Reading the interface between a nanobody and a tetratricopeptide repeat protein

The target is a tetratricopeptide repeat protein from Massilia, or possibly one domain of it: MALILDRQLDEAIFLECDAGATESDAGNFELAEKHYLKSWDMFPEPKFGWNSSQVRLYAISDFYLGWKKLEKALEWAMLVFKTELLEGDGTPQLKVGIIQFEMGNLDAAYAGFRDAFTISGKRTFQGFDKKYLNFYLAKAKEVK

The starting binder is a nanobody, numbered sequentially along its chain: EVQLVESGGGLVQAGGSLRLSCVASGIELRHHEMAWYRQPPGNERDWVATIRRKRTKYADSVKGRFTVSRDNAKNTLYLQMNSLEPEDTATYYCWDYYNRIWGQGTLVTVSS

In silico complex, binder last:
Amino acid sequence: MALILDRQLDEAIFLECDAGATESDAGNFELAEKHYLKSWDMFPEPKFGWNSSQVRLYAISDFYLGWKKLEKALEWAMLVFKTELLEGDGTPQLKVGIIQFEMGNLDAAYAGFRDAFTISGKRTFQGFDKKYLNFYLAKAKEVK
Amino acid sequence: EVQLVESGGGLVQAGGSLRLSCVASGIELRHHEMAWYRQPPGNERDWVATIRRKRTKYADSVKGRFTVSRDNAKNTLYLQMNSLEPEDTATYYCWDYYNRIWGQGTLVTVSS
Repeated sequence: MALILDRQLDEAIFLECDAGATESDAGNFELAEKHYLKSWDMFPEPKFGWNSSQVRLYAISDFYLGWKKLEKALEWAMLVFKTELLEGDGTPQLKVGIIQFEMGNLDAAYAGFRDAFTISGKRTFQGFDKKYLNFYLAKAKEVK
Repeated sequence: EVQLVESGGGLVQAGGSLRLSCVASGIELRHHEMAWYRQPPGNERDWVATIRRKRTKYADSVKGRFTVSRDNAKNTLYLQMNSLEPEDTATYYCWDYYNRIWGQGTLVTVSS
């Protein structure tokens, strides 16, 4: 079970991350990046062991994905695998698959989608663009 | 210990309404990303709705009928369900993305 971050520190990290999201929404991507990176730097050791570590990593990866910095988005999504992974939650694999798909790396995208689907089924894909699940299902029929 | 406890489920006739509650203890949900899922009898758990910061998202099957909200003073997540259909029959669970924990679930049965 993940460690519970000190309440006041968790709030401060959230506010820094929220400032990043605000700047990103305004199109100020370099300023947003500064806020997001600071929000991660504020985590005490062990950085990957806290209850909010994973959601912060997703937020940073999603920021880079929205900015079309796909290689950075992938790097941050891969850091999620250093956190305590919940059995039966394929979200880490799905996020990698999505970024690989947007990079045009369709074999790697399929592998990530297959792993996500194997772990937690079609519900993992719910809430995302339907093209990702559709791609997985079509390719899965081809390779059996 | 961090716990999520759902309540408000029950038997309701089609067209009716219910409001589900998910009360957290052991931690404050103030800004947590949270979701509602449901598991129909004999089926897999399906996503219903997510609340993230001030944004909400809904599964197509419930859009316009269900509303997710929270009350930070009561440390509670809500799901307002209107215009209920028999297909909404399921055990409803809340999910905390921060702590990656489920509640125990609350059963909703919608009769014809």

The site spans helices and loops. On one side, target F14 and L15 lie among charged helical residues, including R7, E11 and D18. Elsewhere come a stretch from N51 to R56, a loop carrying E84 and L86, and a region around Q126, G127 and K130. The structures and binding outcomes here are all predicted, not measured.

At the start, binder CDR1 sets E28 and R30 near target R7, and H31 against F14. In CDR2, R53 pairs with target D18 and K57 reaches G127. CDR3 lies across the target from N51 to R56 and over the E84 loop, while framework residues W47 and D60 meet target Q126 and K130, respectively.

Step 1 is R100H, in CDR3. The binder's arginine hydrogen-bonds to the backbone of target E84 and rests against L86. The R100H mutant is predicted to bind far less avidly than the starting design. No reliable pose emerges, so there are no new contacts to read. Histidine is shorter and mostly uncharged, and either difference could matter. The arginine stays.

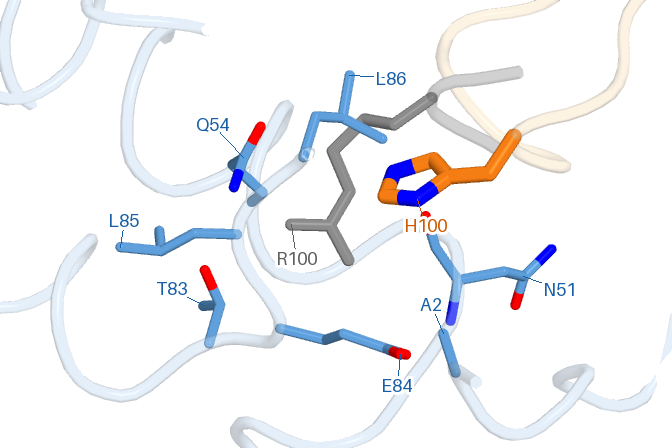
R100H near target N51, Q54, E84 and L86, with the old side chain in gray, the new one in orange and target residues in blue. These views use one predicted model apiece and draw its polar contacts as dashes; a bond that most other predictions lack is treated as absent in the text.

Step 2 is H31F, in CDR1, where the histidine leans on target F14. Should the binder carry H31F, its affinity is predicted to rise. The phenylalanine covers target E11 and L15 as well as F14, and a larger, nonpolar ring probably suits this hydrophobic patch better. Elsewhere, binder D46 gains a salt bridge to target R123 and R100 a hydrogen bond to Q54, while CDR1 eases away from R7, bringing E28 near the like-charged E11. This becomes the running best.

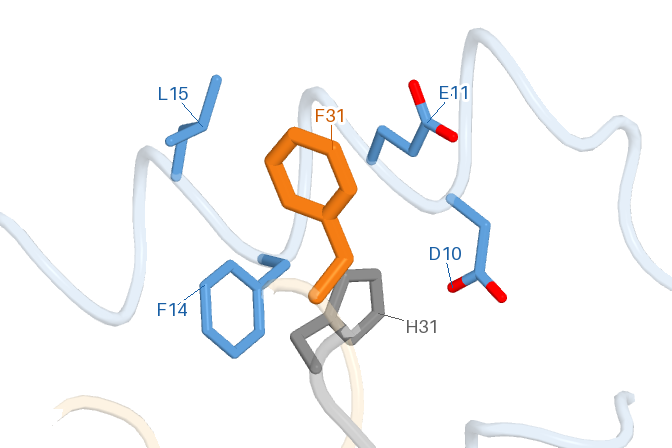
H31F beside target D10, E11, F14 and L15.

Step 3 is R100F, replacing an arginine that now touches target Q54, E84 and L86. Introduced into this binder, R100F is predicted to impair binding severely, and the complex cannot be placed with confidence. A phenyl ring might seem a fair partner for L86, but it offers neither charge nor hydrogen bonds, and apparently a nonpolar surface is not enough.

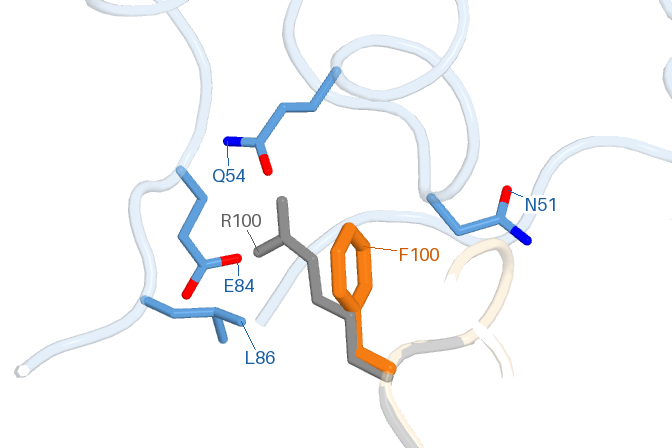
R100F laid onto the earlier design's pose, with target N51, Q54, E84 and L86.

Step 4, R100G, removes that side chain and its reach to target Q54, E84 and L86. The R100G variant is expected to bind much less strongly. The pose shifts, leaving the glycine just grazing target T91 and R123. Binder F31 slides off E11 and L15 toward D10, and new contacts from binder R30 to E11 and H32 to V55 do not make up the loss. Position 100 seems to help hold the whole nanobody in register.

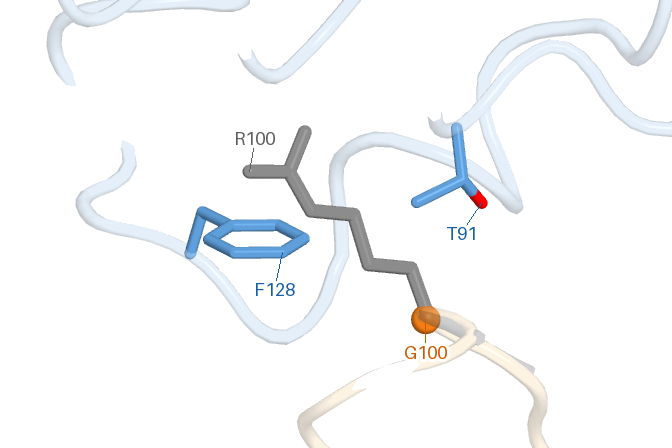
R100G with the old binder laid onto the new pose, near target T91 and F128.

Step 5 puts R100K in place of the same arginine, with its hydrogen bonds to target Q54 and the E84 backbone. Adding R100K leaves computed binding about the same. Yet the lysine only brushes target N51 and Q54. This suggests that a long, positively charged side chain near the acidic E84 loop matters more than arginine's particular bonds. The running best keeps R100.

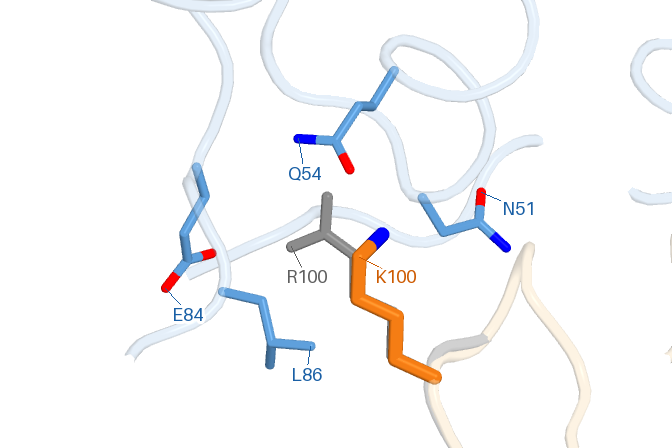
R100K with target N51, Q54, E84 and L86.

Step 6 is W95I, at the base of CDR3, where the tryptophan lies against target L86. Swapped into the running best, W95I is expected to impair binding. Isoleucine makes no lasting contact with the target, and the binder also loses the D46 salt bridge to R123 and the packing of K57 on G127. The smaller side chain is presumably too short to reach L86, so W95 remains.

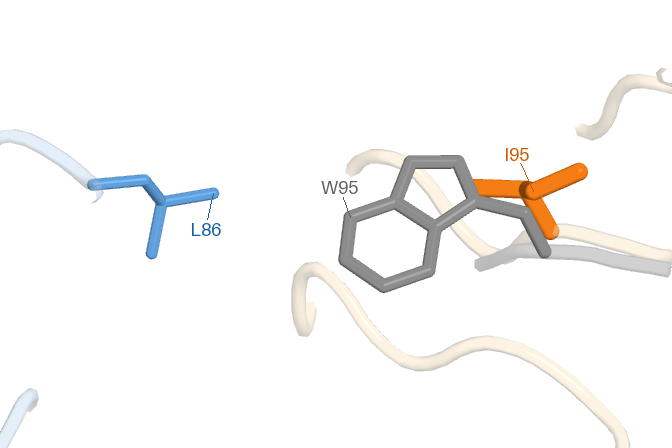
W95I and target L86.

Step 7 is Y98N, in CDR3. The tyrosine packs against target D10, S52 and V55 and hydrogen-bonds to R56. The Y98N mutant is predicted to bind more avidly than the running best. Of those partners the asparagine keeps only V55, but binder R100 now forms a salt bridge with target E84, and binder E28 is no longer close to E11. Removing the bulky ring may let the binder settle more comfortably, although the local contacts alone would not suggest a gain. N98 is carried forward.

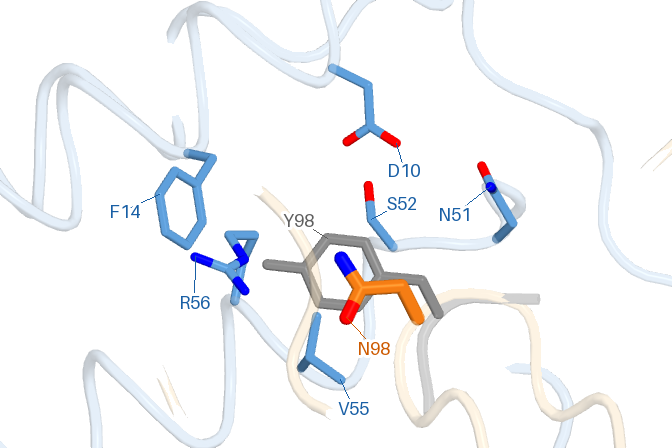
Y98N among target D10, S52, V55 and R56.

Step 8, F31H, puts histidine back where the phenylalanine covers target E11, F14 and L15. Should the binder carry F31H, its predicted affinity falls. Histidine touches E11 and F14 but misses L15. The preference from step 2 thus holds alongside N98, which supports the idea that fuller nonpolar coverage helps. F31 stays.

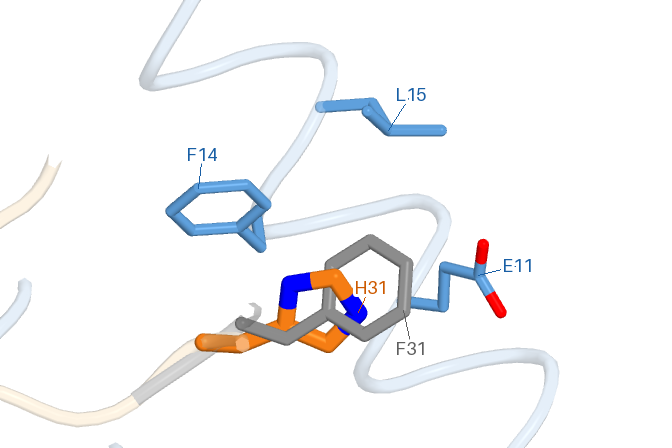
F31H against target E11, F14 and L15.

Step 9 is K57V, in CDR2, where the lysine hydrogen-bonds to the backbone of target G127. When introduced into this binder, K57V has essentially no effect on predicted binding. Valine makes no consistent contact, so the lysine's bond seems to be worth little, as is common when water can satisfy the same groups. The mutation is not kept.

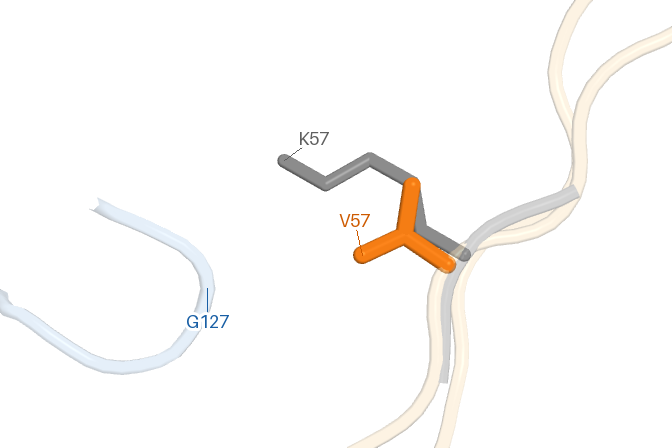
K57V near target G127.

Step 10 is Y97W, at a CDR3 tyrosine that only grazes target V55. The Y97W variant is predicted to bind less strongly. Tryptophan makes the same glancing contact, and binder N98 even gains a hydrogen bond to target S52, so the contacts do not explain the loss. The larger ring may sit awkwardly within the binder's own loop. Y97 is retained.

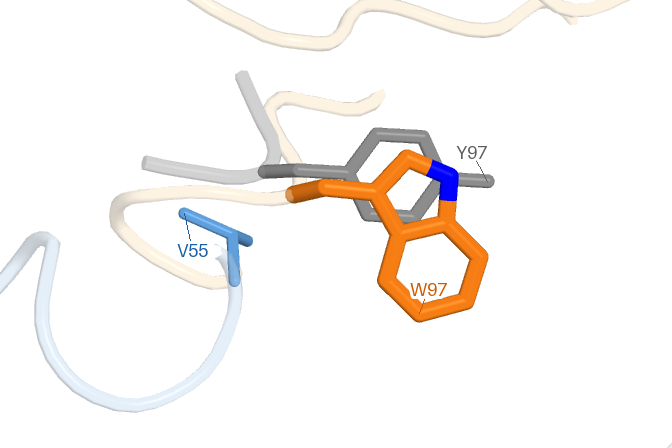
Y97W near target V55.

Step 11 is F31P, exchanging the ring that lies over target E11, F14 and L15. Adding F31P is expected to make binding weaker. Proline keeps F14 and touches D10 but gives up E11 and L15. Its neighbours adjust, with binder R30 pairing with target E11, H32 bonding to D10 and R53 leaning on F14, yet these evidently cannot replace the phenylalanine. Proline may also constrain the CDR1 backbone, and it is set aside.

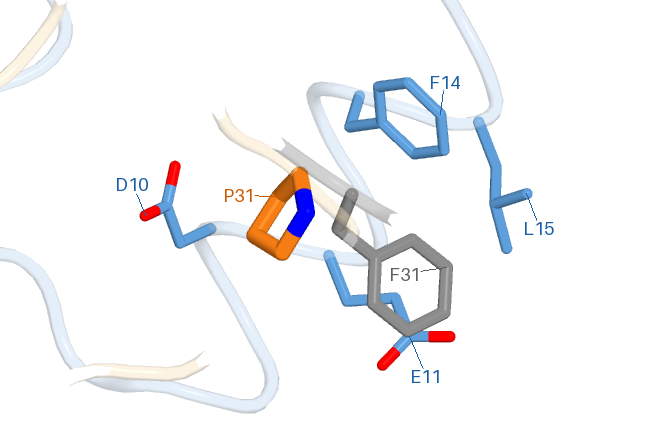
F31P with target D10, E11, F14 and L15.

Step 12 is R100Y. The arginine now holds target E84 by both a salt bridge and a backbone hydrogen bond, and still rests on L86. Swapped into the running best, R100Y is predicted to impair binding. Tyrosine makes only faint contact with Q54 and E84, consistent with a need for positive charge. The penalty is milder than with phenylalanine, but the binder has changed in between, so the hydroxyl cannot be given the credit. R100 stays.

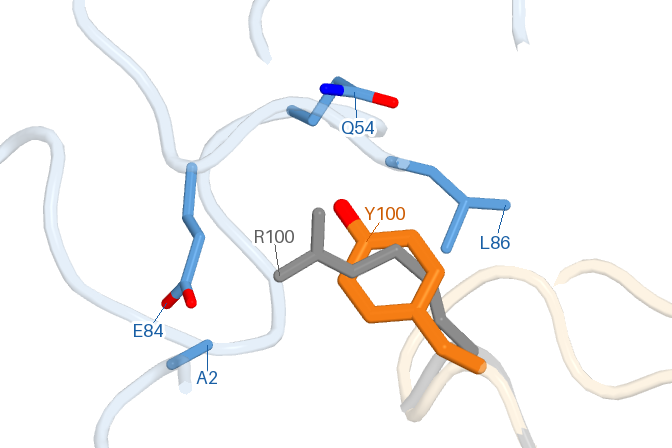
R100Y near target Q54, E84 and L86.

Step 13 is E28R, in CDR1. The glutamate began in a salt bridge with target R7 and by now just brushes E11. The E28R mutant is expected to bind more avidly than the running best. Arginine forms a salt bridge with E11, turning a like-charged neighbour into a partner. It also sits near target R7, but the attraction apparently outweighs that repulsion. This is the new running best.

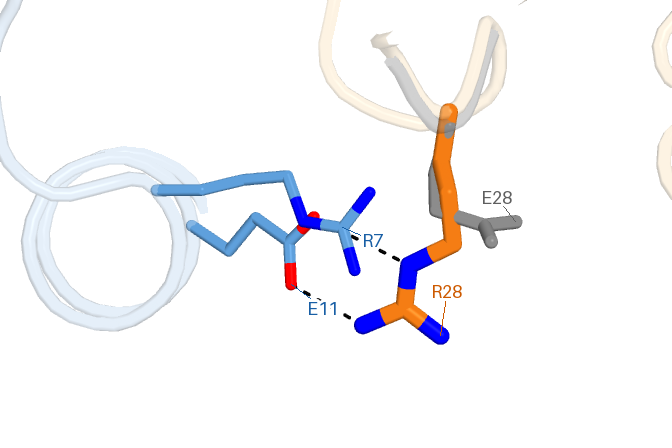
E28R with target R7 and E11.

Step 14 is F31D, again at the ring covering target E11, F14 and L15. Should the binder carry F31D, its affinity is expected to fall sharply. The prediction settles on no dependable pose. Aspartate would remove the nonpolar cover and put a negative charge beside target E11, which plausibly makes it more damaging than histidine or proline. F31 remains.

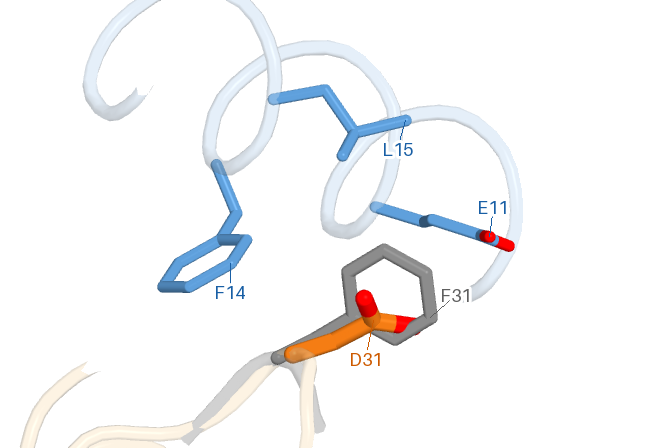
F31D beside target E11, F14 and L15.

Step 15 tries K57V in the current binder, whose lysine makes only slight contact with target G127. Introduced here, K57V leaves predicted binding about where it was. Valine also just skims G127, so in both backgrounds this position seems to contribute little. The running best keeps its lysine.

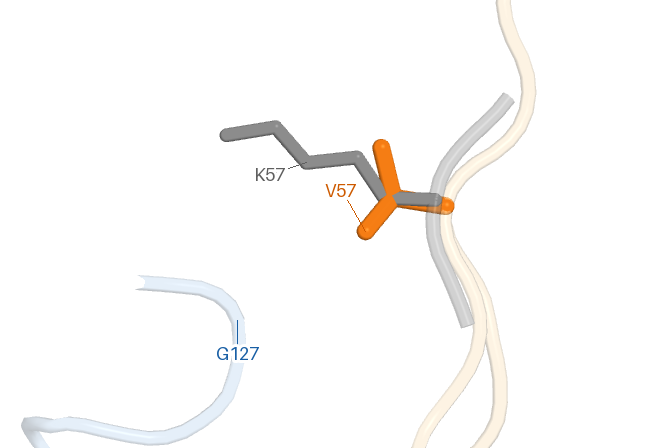
K57V beside target G127.

Step 16 is W95M, replacing the tryptophan that packs against target L86. The W95M variant is expected to bind less strongly. Methionine holds no stable contact, and over in CDR2, binder R53 loses its packing on target A21 and a salt bridge to D25. As with isoleucine, being hydrophobic is not sufficient. The broad indole may both reach L86 and steady the binder's position, and it stays.

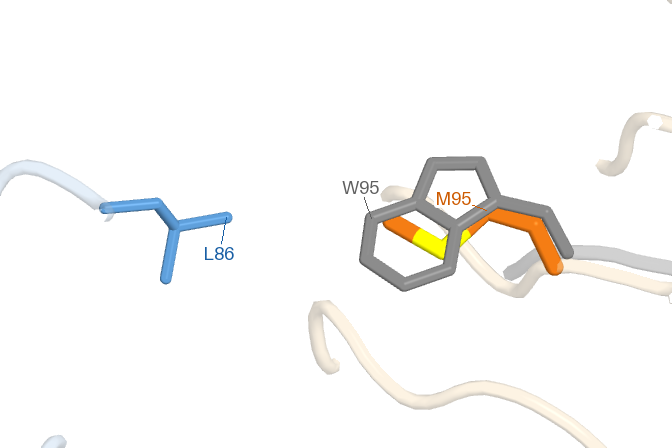
W95M and target L86.

Step 17 is Y97L, at the tyrosine that lightly touches target V55. Adding Y97L makes essentially no difference to modelled binding. Leucine touches V55 just as lightly. Taken with the tryptophan result, this suggests that the position needs no aromatic ring and has little use for extra bulk. The mutation is not adopted.

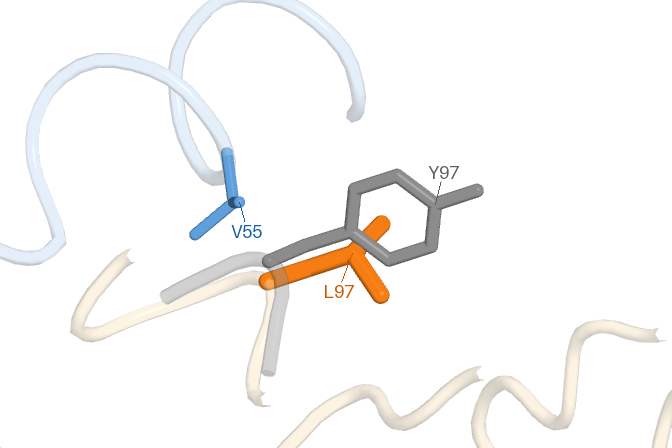
Y97L near target V55.

The best design overall carries E28R, H31F and Y98N. Its interface is modelled with confidence, and it is predicted to bind far better than the starting nanobody: EVQLVESGGGLVQAGGSLRLSCVASGIRLRFHEMAWYRQPPGNERDWVATIRRKRTKYADSVKGRFTVSRDNAKNTLYLQMNSLEPEDTATYYCWDYNNRIWGQGTLVTVSS

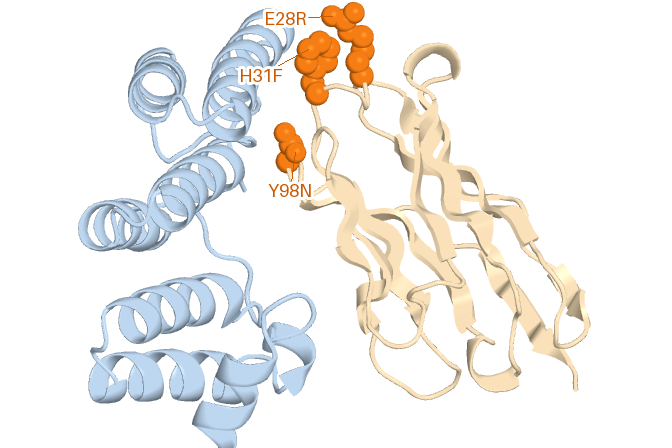
The whole final complex, with the target in pale blue, the binder in pale orange and the side chains that differ from the start as orange spheres.

For this target, the predictions favor nonpolar rings on the hydrophobic patches and positive charges beside the acidic residues. Binder position 31 does best with phenylalanine over target F14 and L15, and position 95 with tryptophan against L86. Position 100 wants a long, basic side chain near target E84, with lysine matching arginine in the background where it was tried. Arginine at 28 suits target E11, and the small, polar asparagine at 98 is preferred to tyrosine beside V55.

In the final model, binder R53 also pairs with target D18 and D25, R55 with D25 and D60 with K130, while N99 bonds to N51 and W47 lies on Q126 and G127. None of these binder positions was mutated, so their importance is untested. There appears to be room for valine at 57 and leucine at 97. The predictions argue against rings or glycine at 100, smaller aliphatic side chains at 95, tryptophan at 97, and histidine, proline or especially aspartate at 31.